The target was a DUF6504 domain-containing protein from Arsenicicoccus.

Target sequence: MRRCEDTIEVRYELRQEGRPVQFIWRGRLYDVRSVVDHWRERRPWWREVPDTRSITPADLEEEVWRVEAAPGRSGSLGVYDLAVRGSRWQLVRLSD

Starting nanobody, numbered sequentially along the chain: EVQLQASGGGLVQPGGSLRLSCAASGIPASYLSVSWYRQAPGKQREVVATIDSDGRQYYQDSVEGRFTISRDMAKNTVYLQMNSLKPEDTAVYFCNAFDWDNPDLDYWGQGTQVTVSS

Predicted complex (target, then binder):
Amino acid sequence: MRRCEDTIEVRYELRQEGRPVQFIWRGRLYDVRSVVDHWRERRPWWREVPDTRSITPADLEEEVWRVEAAPGRSGSLGVYDLAVRGSRWQLVRLSD
Amino acid sequence: EVQLQASGGGLVQPGGSLRLSCAASGIPASYLSVSWYRQAPGKQREVVATIDSDGRQYYQDSVEGRFTISRDMAKNTVYLQMNSLKPEDTAVYFCNAFDWDNPDLDYWGQGTQVTVSS
């Protein structure tokens, strides 16, 4: 999968542990067709942002949703890793 | 209490046009984002178009260029103008008002049937 760090808008369902259902990426509307996997990742701060001198353990973890999604019924189905920390969502990896 | 009333569905020939309306009460239509969803028999419900609270418009690929989502603040109504209709657009259409940051704000209208057939 390719790496990415794009901020995205994600609509999610609260009653299903925050399961994503749609997102906006690069001005396109994506419909989430299925959830492939769901896990927590430690963000390796020493590899991404070495300029931060005060990092707590909670700052290092993100929730990741691996989803199959498409920009429409006839659009190509891709696999997207959507990471969330607090209220902020990012697209971190994809295979379209 | 927030309520959404969807209307404007009907039977139309291929190449025809329809305008769906989603009239909101209990909240200004500009406070929330609004999506139109559709569901054809035997298919999963899919998002068709979204207008956010700032007026940005987003479309699924199969309708871009044919459908236009818009908001009329004076009538507190969101519209979906559907042009160049195809048989594949046949579905029940639903409007949904929501907020990107607060999933508790999630309101659905009743469906309206759109049938595109010769």
């Amino acid at each position: 999968m390719r790496r990415c760090e794009d901020t995205i808008e994600v609509r999610y369902e609260l009653r299903q542990e925050g399961r994503p259902v749609q997102f906006i990426w690069r001005g396109r509307l994506y419909d989430v067709r299925s959830v492939v996997d769901h896990w927590r990742e430690r963000r390796p701060w020493w590899r991404e942002v070495p300029d931060t001198r005060s990092i707590t353990p909670a700052d290092l973890e993100e929730e990741v949703w691996r989803v199959e999604a498409a920009p429409g019924r006839s659009g190509s189905l891709g696999v997207y890793d959507l990471a969330v920390r607090g209220s902020r969502w990012q697209l971190v990896r994809l295979s379209d | 209490e927030v309520q959404l009333q969807a209307s404007g569905g009907g039977l139309v020939q291929p190449g025809g046009s329809l305008r769906l309306s989603c009239a909101a009460s209990g909240i200004p239509a500009s406070y929330l984002s609004v999506s139109w969803y559709r569901q054809a028999p035997g298919k999963q419900r899919e998002v068709v178009a979204t207008i956010d609270s700032d007026g940005r418009q987003y479309y699924q690929d199969s309708v871009e260029g044919r459908f236009t989502i818009s908001r009329d603040m004076a009538k507190n109504t969101v519209y979906l103008q559907m042009n160049s209709l195809k048989p594949e657009d046949t579905a029940v259409y639903f409007c949904n008002a929501f907020d990107w940051d607060n999933p508790d704000l999630d309101y659905w209208g009743q469906g309206t049937q759109v049938t595109v057939s010769s």

All structures and effects on binding described here were computed rather than measured.

The first candidate altered the binder by T50L, P103V and D106Y. In the starting design, its parent, T50 in CDR2 hydrogen-bonded to target Q22, while in CDR3 P103 rested against target Y12 and L14 and D106 formed a salt bridge with target R11. The predicted grip was greatly loosened. No reliable pose emerged, but the new side chains could supply neither T50's hydroxyl nor D106's charge, a plausible cost.

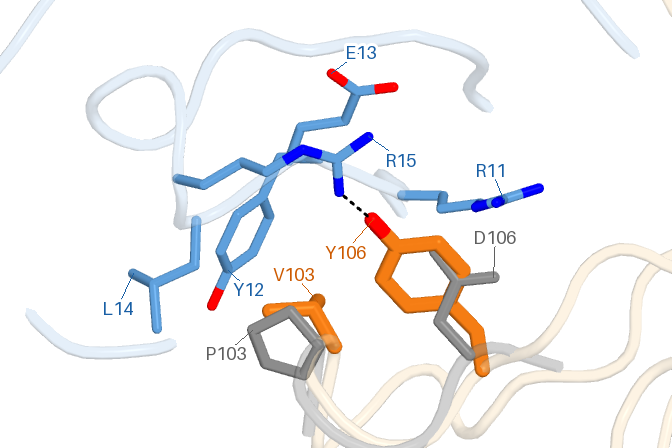
P103V and D106Y near target R11, Y12, E13, L14 and R15, with old side chains gray, new ones orange and target residues blue. Only one of the repeated predictions is pictured each time, with dashes for its possible hydrogen bonds; the description keeps to bonds found in a majority of the models.

T50N and W100V modified the same parent, replacing the partner of target Q22 and a CDR3 tryptophan that lay across target E9, V10, R11, Q22 and I24. Predicted affinity fell. The binder's placement was uncertain, though valine was probably too small to cover that stretch of strands.

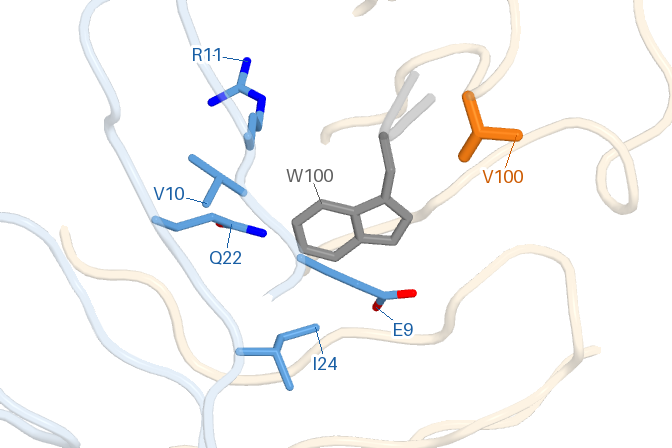
W100V beside target E9, V10, R11, Q22 and I24.

S35H changed a CDR1 serine that grazed target Q22, and F98V a CDR3 ring that leaned on target R11. According to the prediction, this candidate bound worse than the parent. Its contacts could not be read with confidence. An aromatic face suits arginine's flat, charged end, so losing the ring may have mattered.

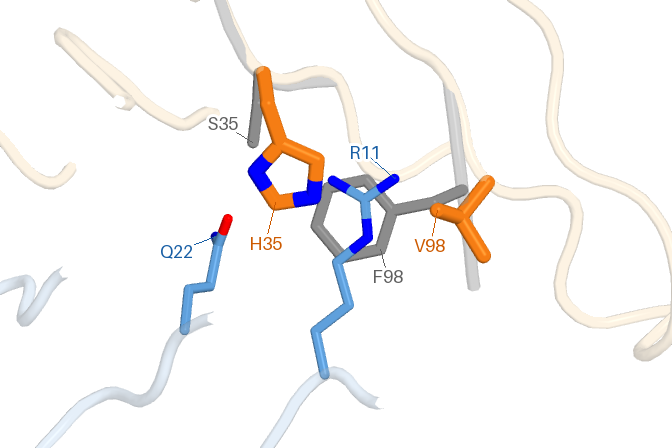
F98V and S35H, laid onto the parent's pose, with target R11 and Q22.

Y58M, F98Q and D101V replaced, respectively, a CDR2 ring against target I24 and G27, the ring on target R11, and an acid near the like charge of target E9. The candidate was expected to come out behind the parent. It had no dependable pose; perhaps losing two rings outweighed any relief of repulsion.

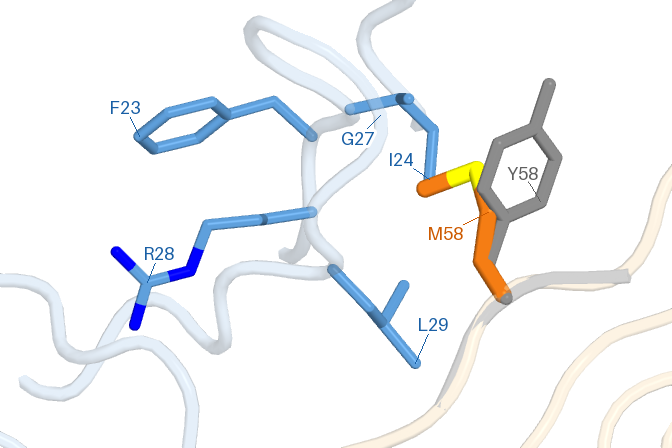
Y58M, overlaid on the parent's pose, with target F23, I24, G27, R28 and L29.

N96Q lengthened a CDR3 side chain that hydrogen-bonded to target R11, and W100L shrank the broadly packed tryptophan. By the model's reckoning, this was a far weaker binder than the parent. The pose was unresolved, but a longer amide could have missed its partner, and leucine offered no flat surface.

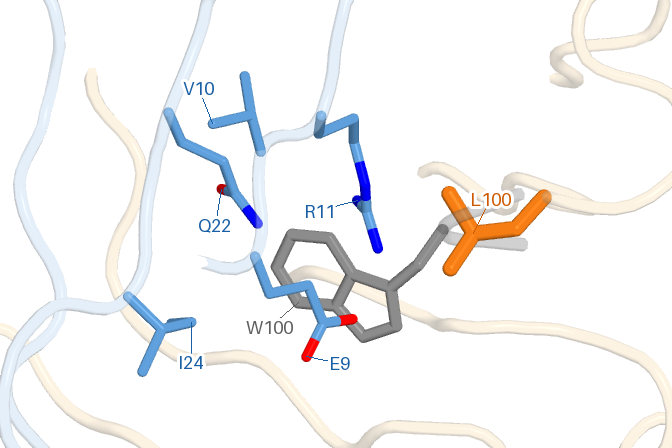
W100L among target E9, V10, R11, Q22 and I24.

W100L appeared again with A29L and L105A, at two binder positions without lasting target contact. Against the target, these edits made for a worse predicted binder. No convincing pose was found. The tryptophan was the only contact residue replaced, making its loss the simplest suspect.

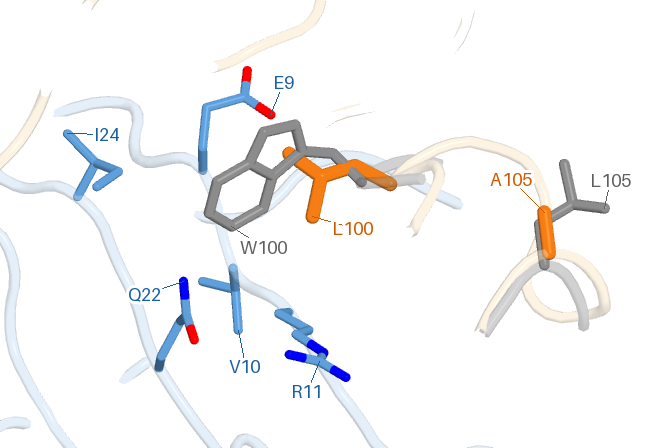
W100L and L105A, superimposed on the parent's pose, with target E9, V10, R11, Q22 and I24.

The binder was next altered by S35I, at the edge of target Q22, and Y58R, over target I24 and G27. Its modelled grip slackened sharply, and it could not be placed reliably. Isoleucine may have crowded a polar spot, while a flexible, charged arginine was probably a poor partner for target I24.

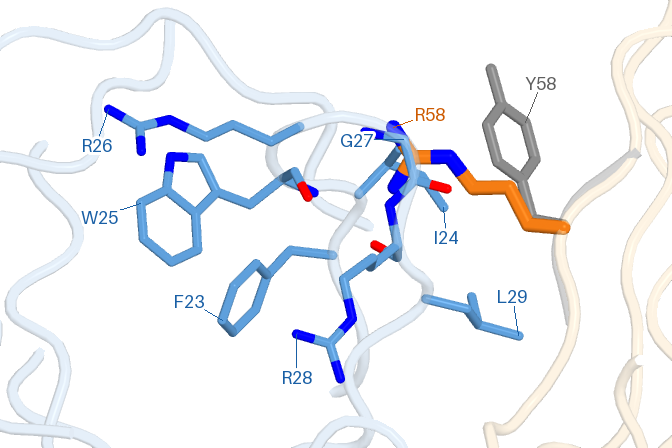
Y58R, laid onto the parent's pose, with target F23, I24, W25, R26, G27, R28 and L29.

Through F98E and P103T, the binder exchanged its ring on target R11 and its proline on target Y12 and L14 for polar residues. Computed affinity fell steeply, leaving no trustworthy pose. Glutamate might in principle pair with arginine, but that possibility apparently did not make up for the lost packing.

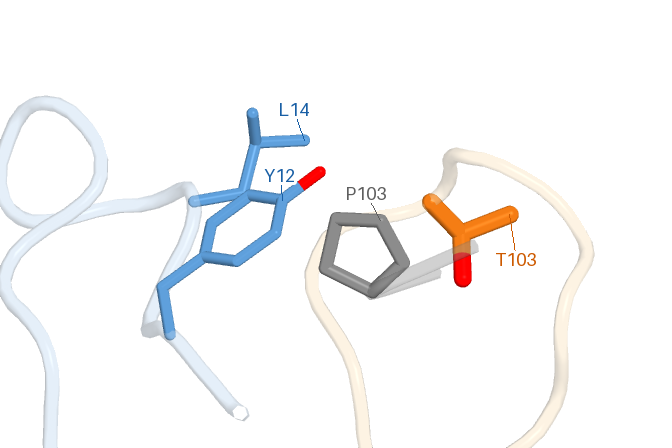
P103T, overlaid on the parent's pose, with target Y12 and L14.

Y58F removed the hydroxyl from the ring on target I24 and G27, while Y31D and L105V changed residues with no settled contact. The candidate was predicted to bind about as well as the parent, which was retained. F58 kept both contacts, suggesting that the ring mattered more than its hydroxyl, and D31 and V105 found no partners. Elsewhere, binder S35 gained a hydrogen bond to target Q22. Target E9 gained a salt bridge with binder R56 but also a like-charged neighbour in binder D52, effects that may have cancelled.

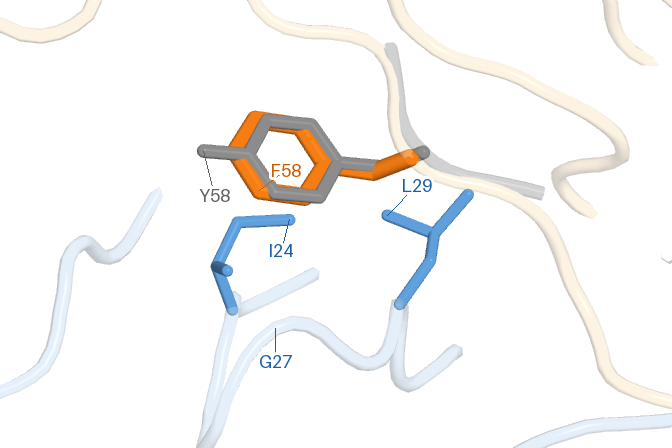
Y58F with target I24, G27 and L29.

W100F put a smaller ring on the patch formed by target E9, V10, R11, Q22 and I24, and D101N neutralized the acid near target E9. This candidate came out ahead in the prediction and became the parent. F100 kept all those contacts except Q22, and N101 brushed target Y12. Binder S35 gained a hydrogen bond to target Q22, although binder D106 approached the like charge of target E13 and binder E46 stopped packing against target R73. Preserving aromatic packing while removing a repulsion was the likely benefit, but neither edit was tested alone.

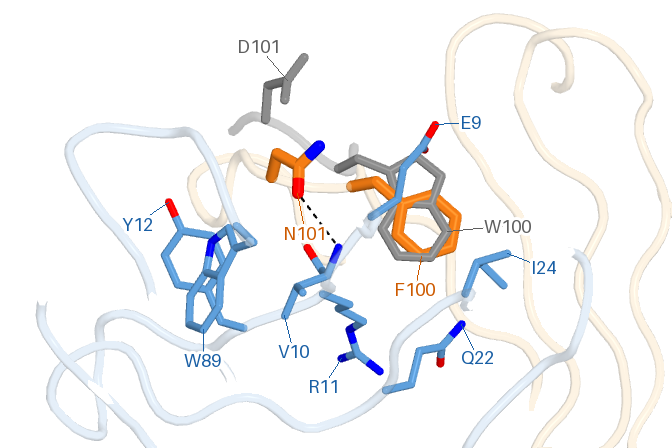
W100F and D101N with target E9, V10, R11, Y12, Q22, I24 and W89.

On this new parent came T50F, F98L and P103F. Binder T50 bonded to target Q22 and now touched L29, while F98 still lay on target R11 and P103 on target Y12 and L14. The model reckoned the candidate a much weaker binder and gave it no firm pose. Phenylalanine at 50 could not keep the hydrogen bond and may have been too bulky, though either CDR3 edit could also have contributed.

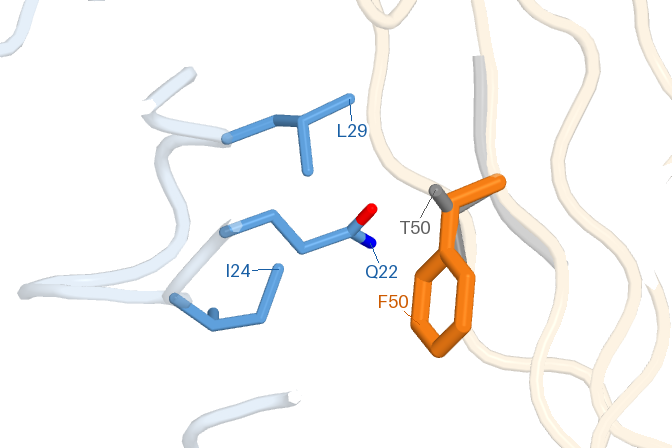
T50F, laid onto the parent's pose, with target Q22, I24 and L29.

R56T and L105A changed two binder residues that had no consistent contact with the target. They made for a worse binder in the prediction. Neither replacement engaged the target, but binder S35 lost its bond to target Q22, binder D52 neared target E9, and binder F98 picked up target Y12. The lost bond and the repulsion between acids might explain the decline.

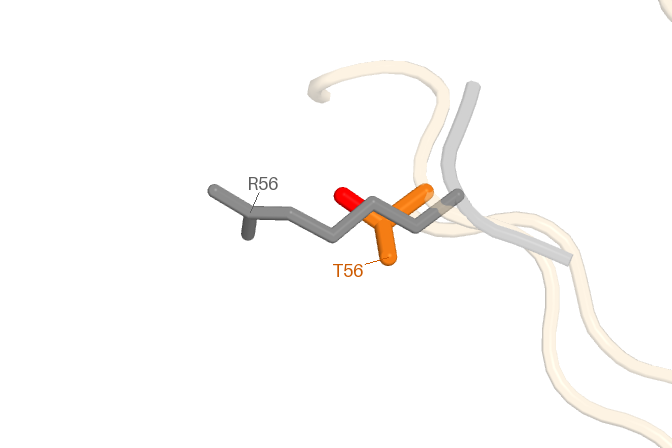
R56T, with no target residue close enough to be drawn.

T50Y and Y58M altered CDR2 where it met target Q22 and L29, and target I24 and G27, respectively. The computed grip became far looser. With no secure pose, a tentative reading was that tyrosine overfilled the threonine's space while methionine replaced a ring poorly.

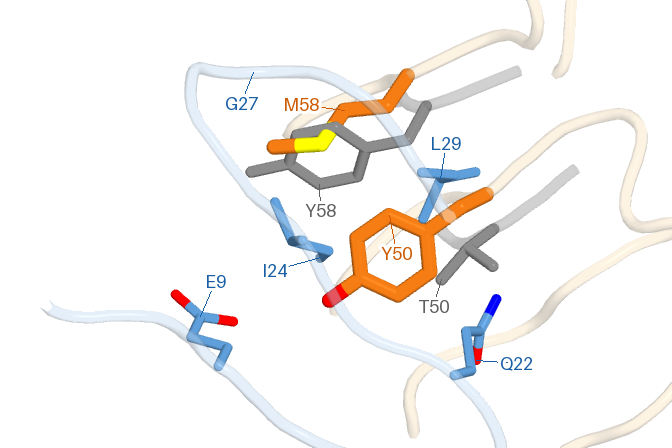
Y58M and T50Y with target E9, Q22, I24, G27 and L29.

S35Y and F98Q modified the serine bonded to target Q22 and the ring against target R11. Predicted affinity dropped a long way, and the binding arrangement was unclear. As with histidine and isoleucine, a larger residue at 35 may not have fitted, although each of those candidates, like this one, also lost an interface ring.

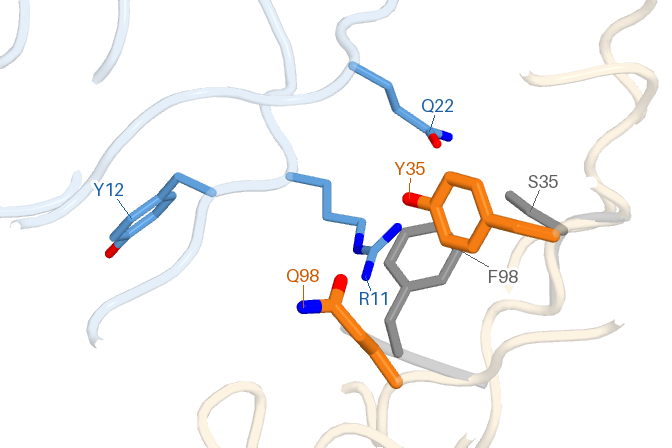
S35Y and F98Q, superimposed on the parent's pose, with target R11, Y12 and Q22.

S35Q, T50Y and P103W enlarged two small partners of target Q22 and the proline against target Y12 and L14. According to the prediction, the candidate bound far worse than the parent. No pose was dependable, but crowding around target Q22 was plausible, as was a change in CDR3 shape without its rigid proline.

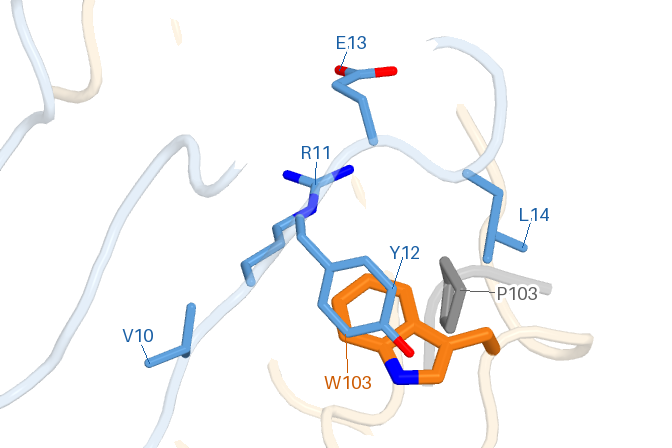
P103W with target V10, R11, Y12, E13 and L14.

Y58S removed the ring over target I24 and G27, and F98Y added a hydroxyl to the ring on target R11. The candidate was expected to finish far behind the parent, and its contacts were undetermined. Serine's lack of packing surface seemed the likelier cause, but a cost from F98Y could not be excluded.

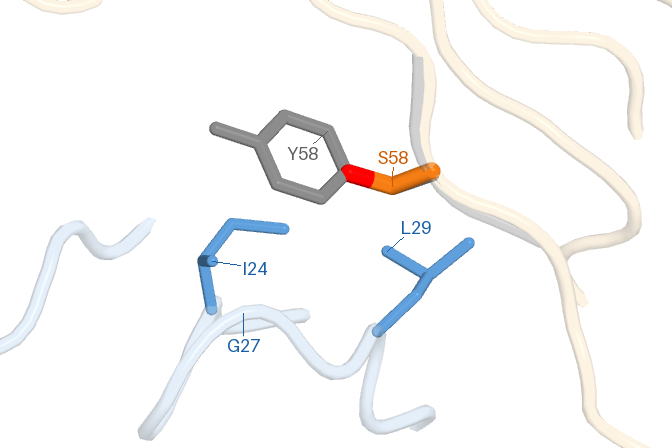
Y58S, overlaid on the parent's pose, with target I24, G27 and L29.

Y31P, D54E and L105A changed one residue in each CDR, none in sustained contact with the target. By the model's reckoning, this was a far stronger binder than the parent, and all three edits were kept. The new residues also made no lasting contact. Elsewhere, binder Y37 settled against target R11, binder N101 reached target W89, and binder D106 no longer sat near target E13. The loops may have shifted favorably, but direct contacts did not explain the gain. L105A had also appeared in two losing candidates, and no single edit could be credited.

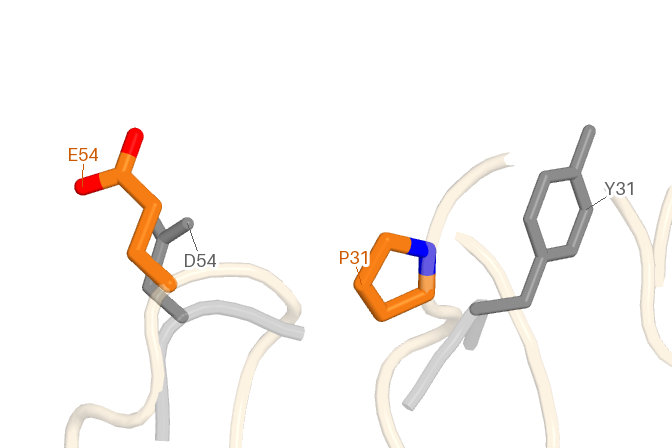
Y31P and D54E, with no target residue near enough to be drawn.

That candidate was the best overall, carrying Y31P, D54E, W100F, D101N and L105A. It was predicted to bind far better than the start, with moderate confidence in its interface.

Final sequence: EVQLQASGGGLVQPGGSLRLSCAASGIPASPLSVSWYRQAPGKQREVVATIDSEGRQYYQDSVEGRFTISRDMAKNTVYLQMNSLKPEDTAVYFCNAFDFNNPDADYWGQGTQVTVSS

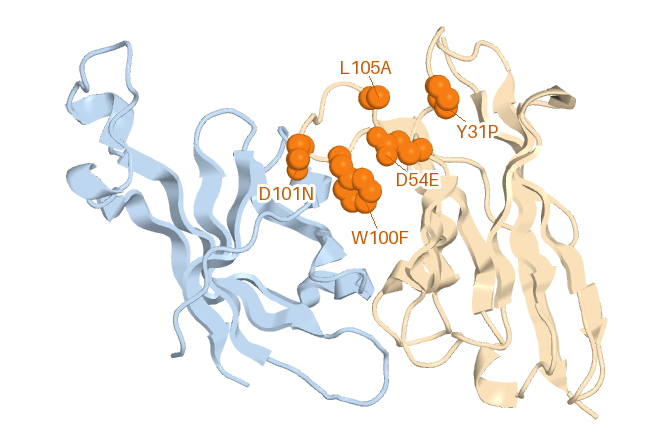
The final complex, with the target pale blue, the binder pale orange and side chains that differ from the start as orange spheres.

The predictions favored a binder that surrounded target R11 and Q22. Binder Y37 and N96 hydrogen-bonded to R11, F98 lay against it and D106 paired with its charge, while the small hydroxyl residues S35 and T50 joined Y37 in bonding to Q22. Aromatic rings suited binder positions 58 and 100 around target I24, with phenylalanine sufficient at either, and proline at 103 suited target Y12 and L14. A neutral amide suited position 101, which in the final model hydrogen-bonded to target E9, V10 and Y12, partly through backbone atoms. The unedited framework also contributed, with V47 against target L29 and D31 and salt bridges from E46 to target R73 and from D61 to target R28.

The predictions disfavored candidates with added bulk at binder positions 35 or 50, no ring at 58 or 100, or replacements for N96, F98, P103 or D106, and they suggested keeping acids away from target E9. Loop positions outside the interface were also worth varying. Because edits always came in groups, each of these preferences remained an inference.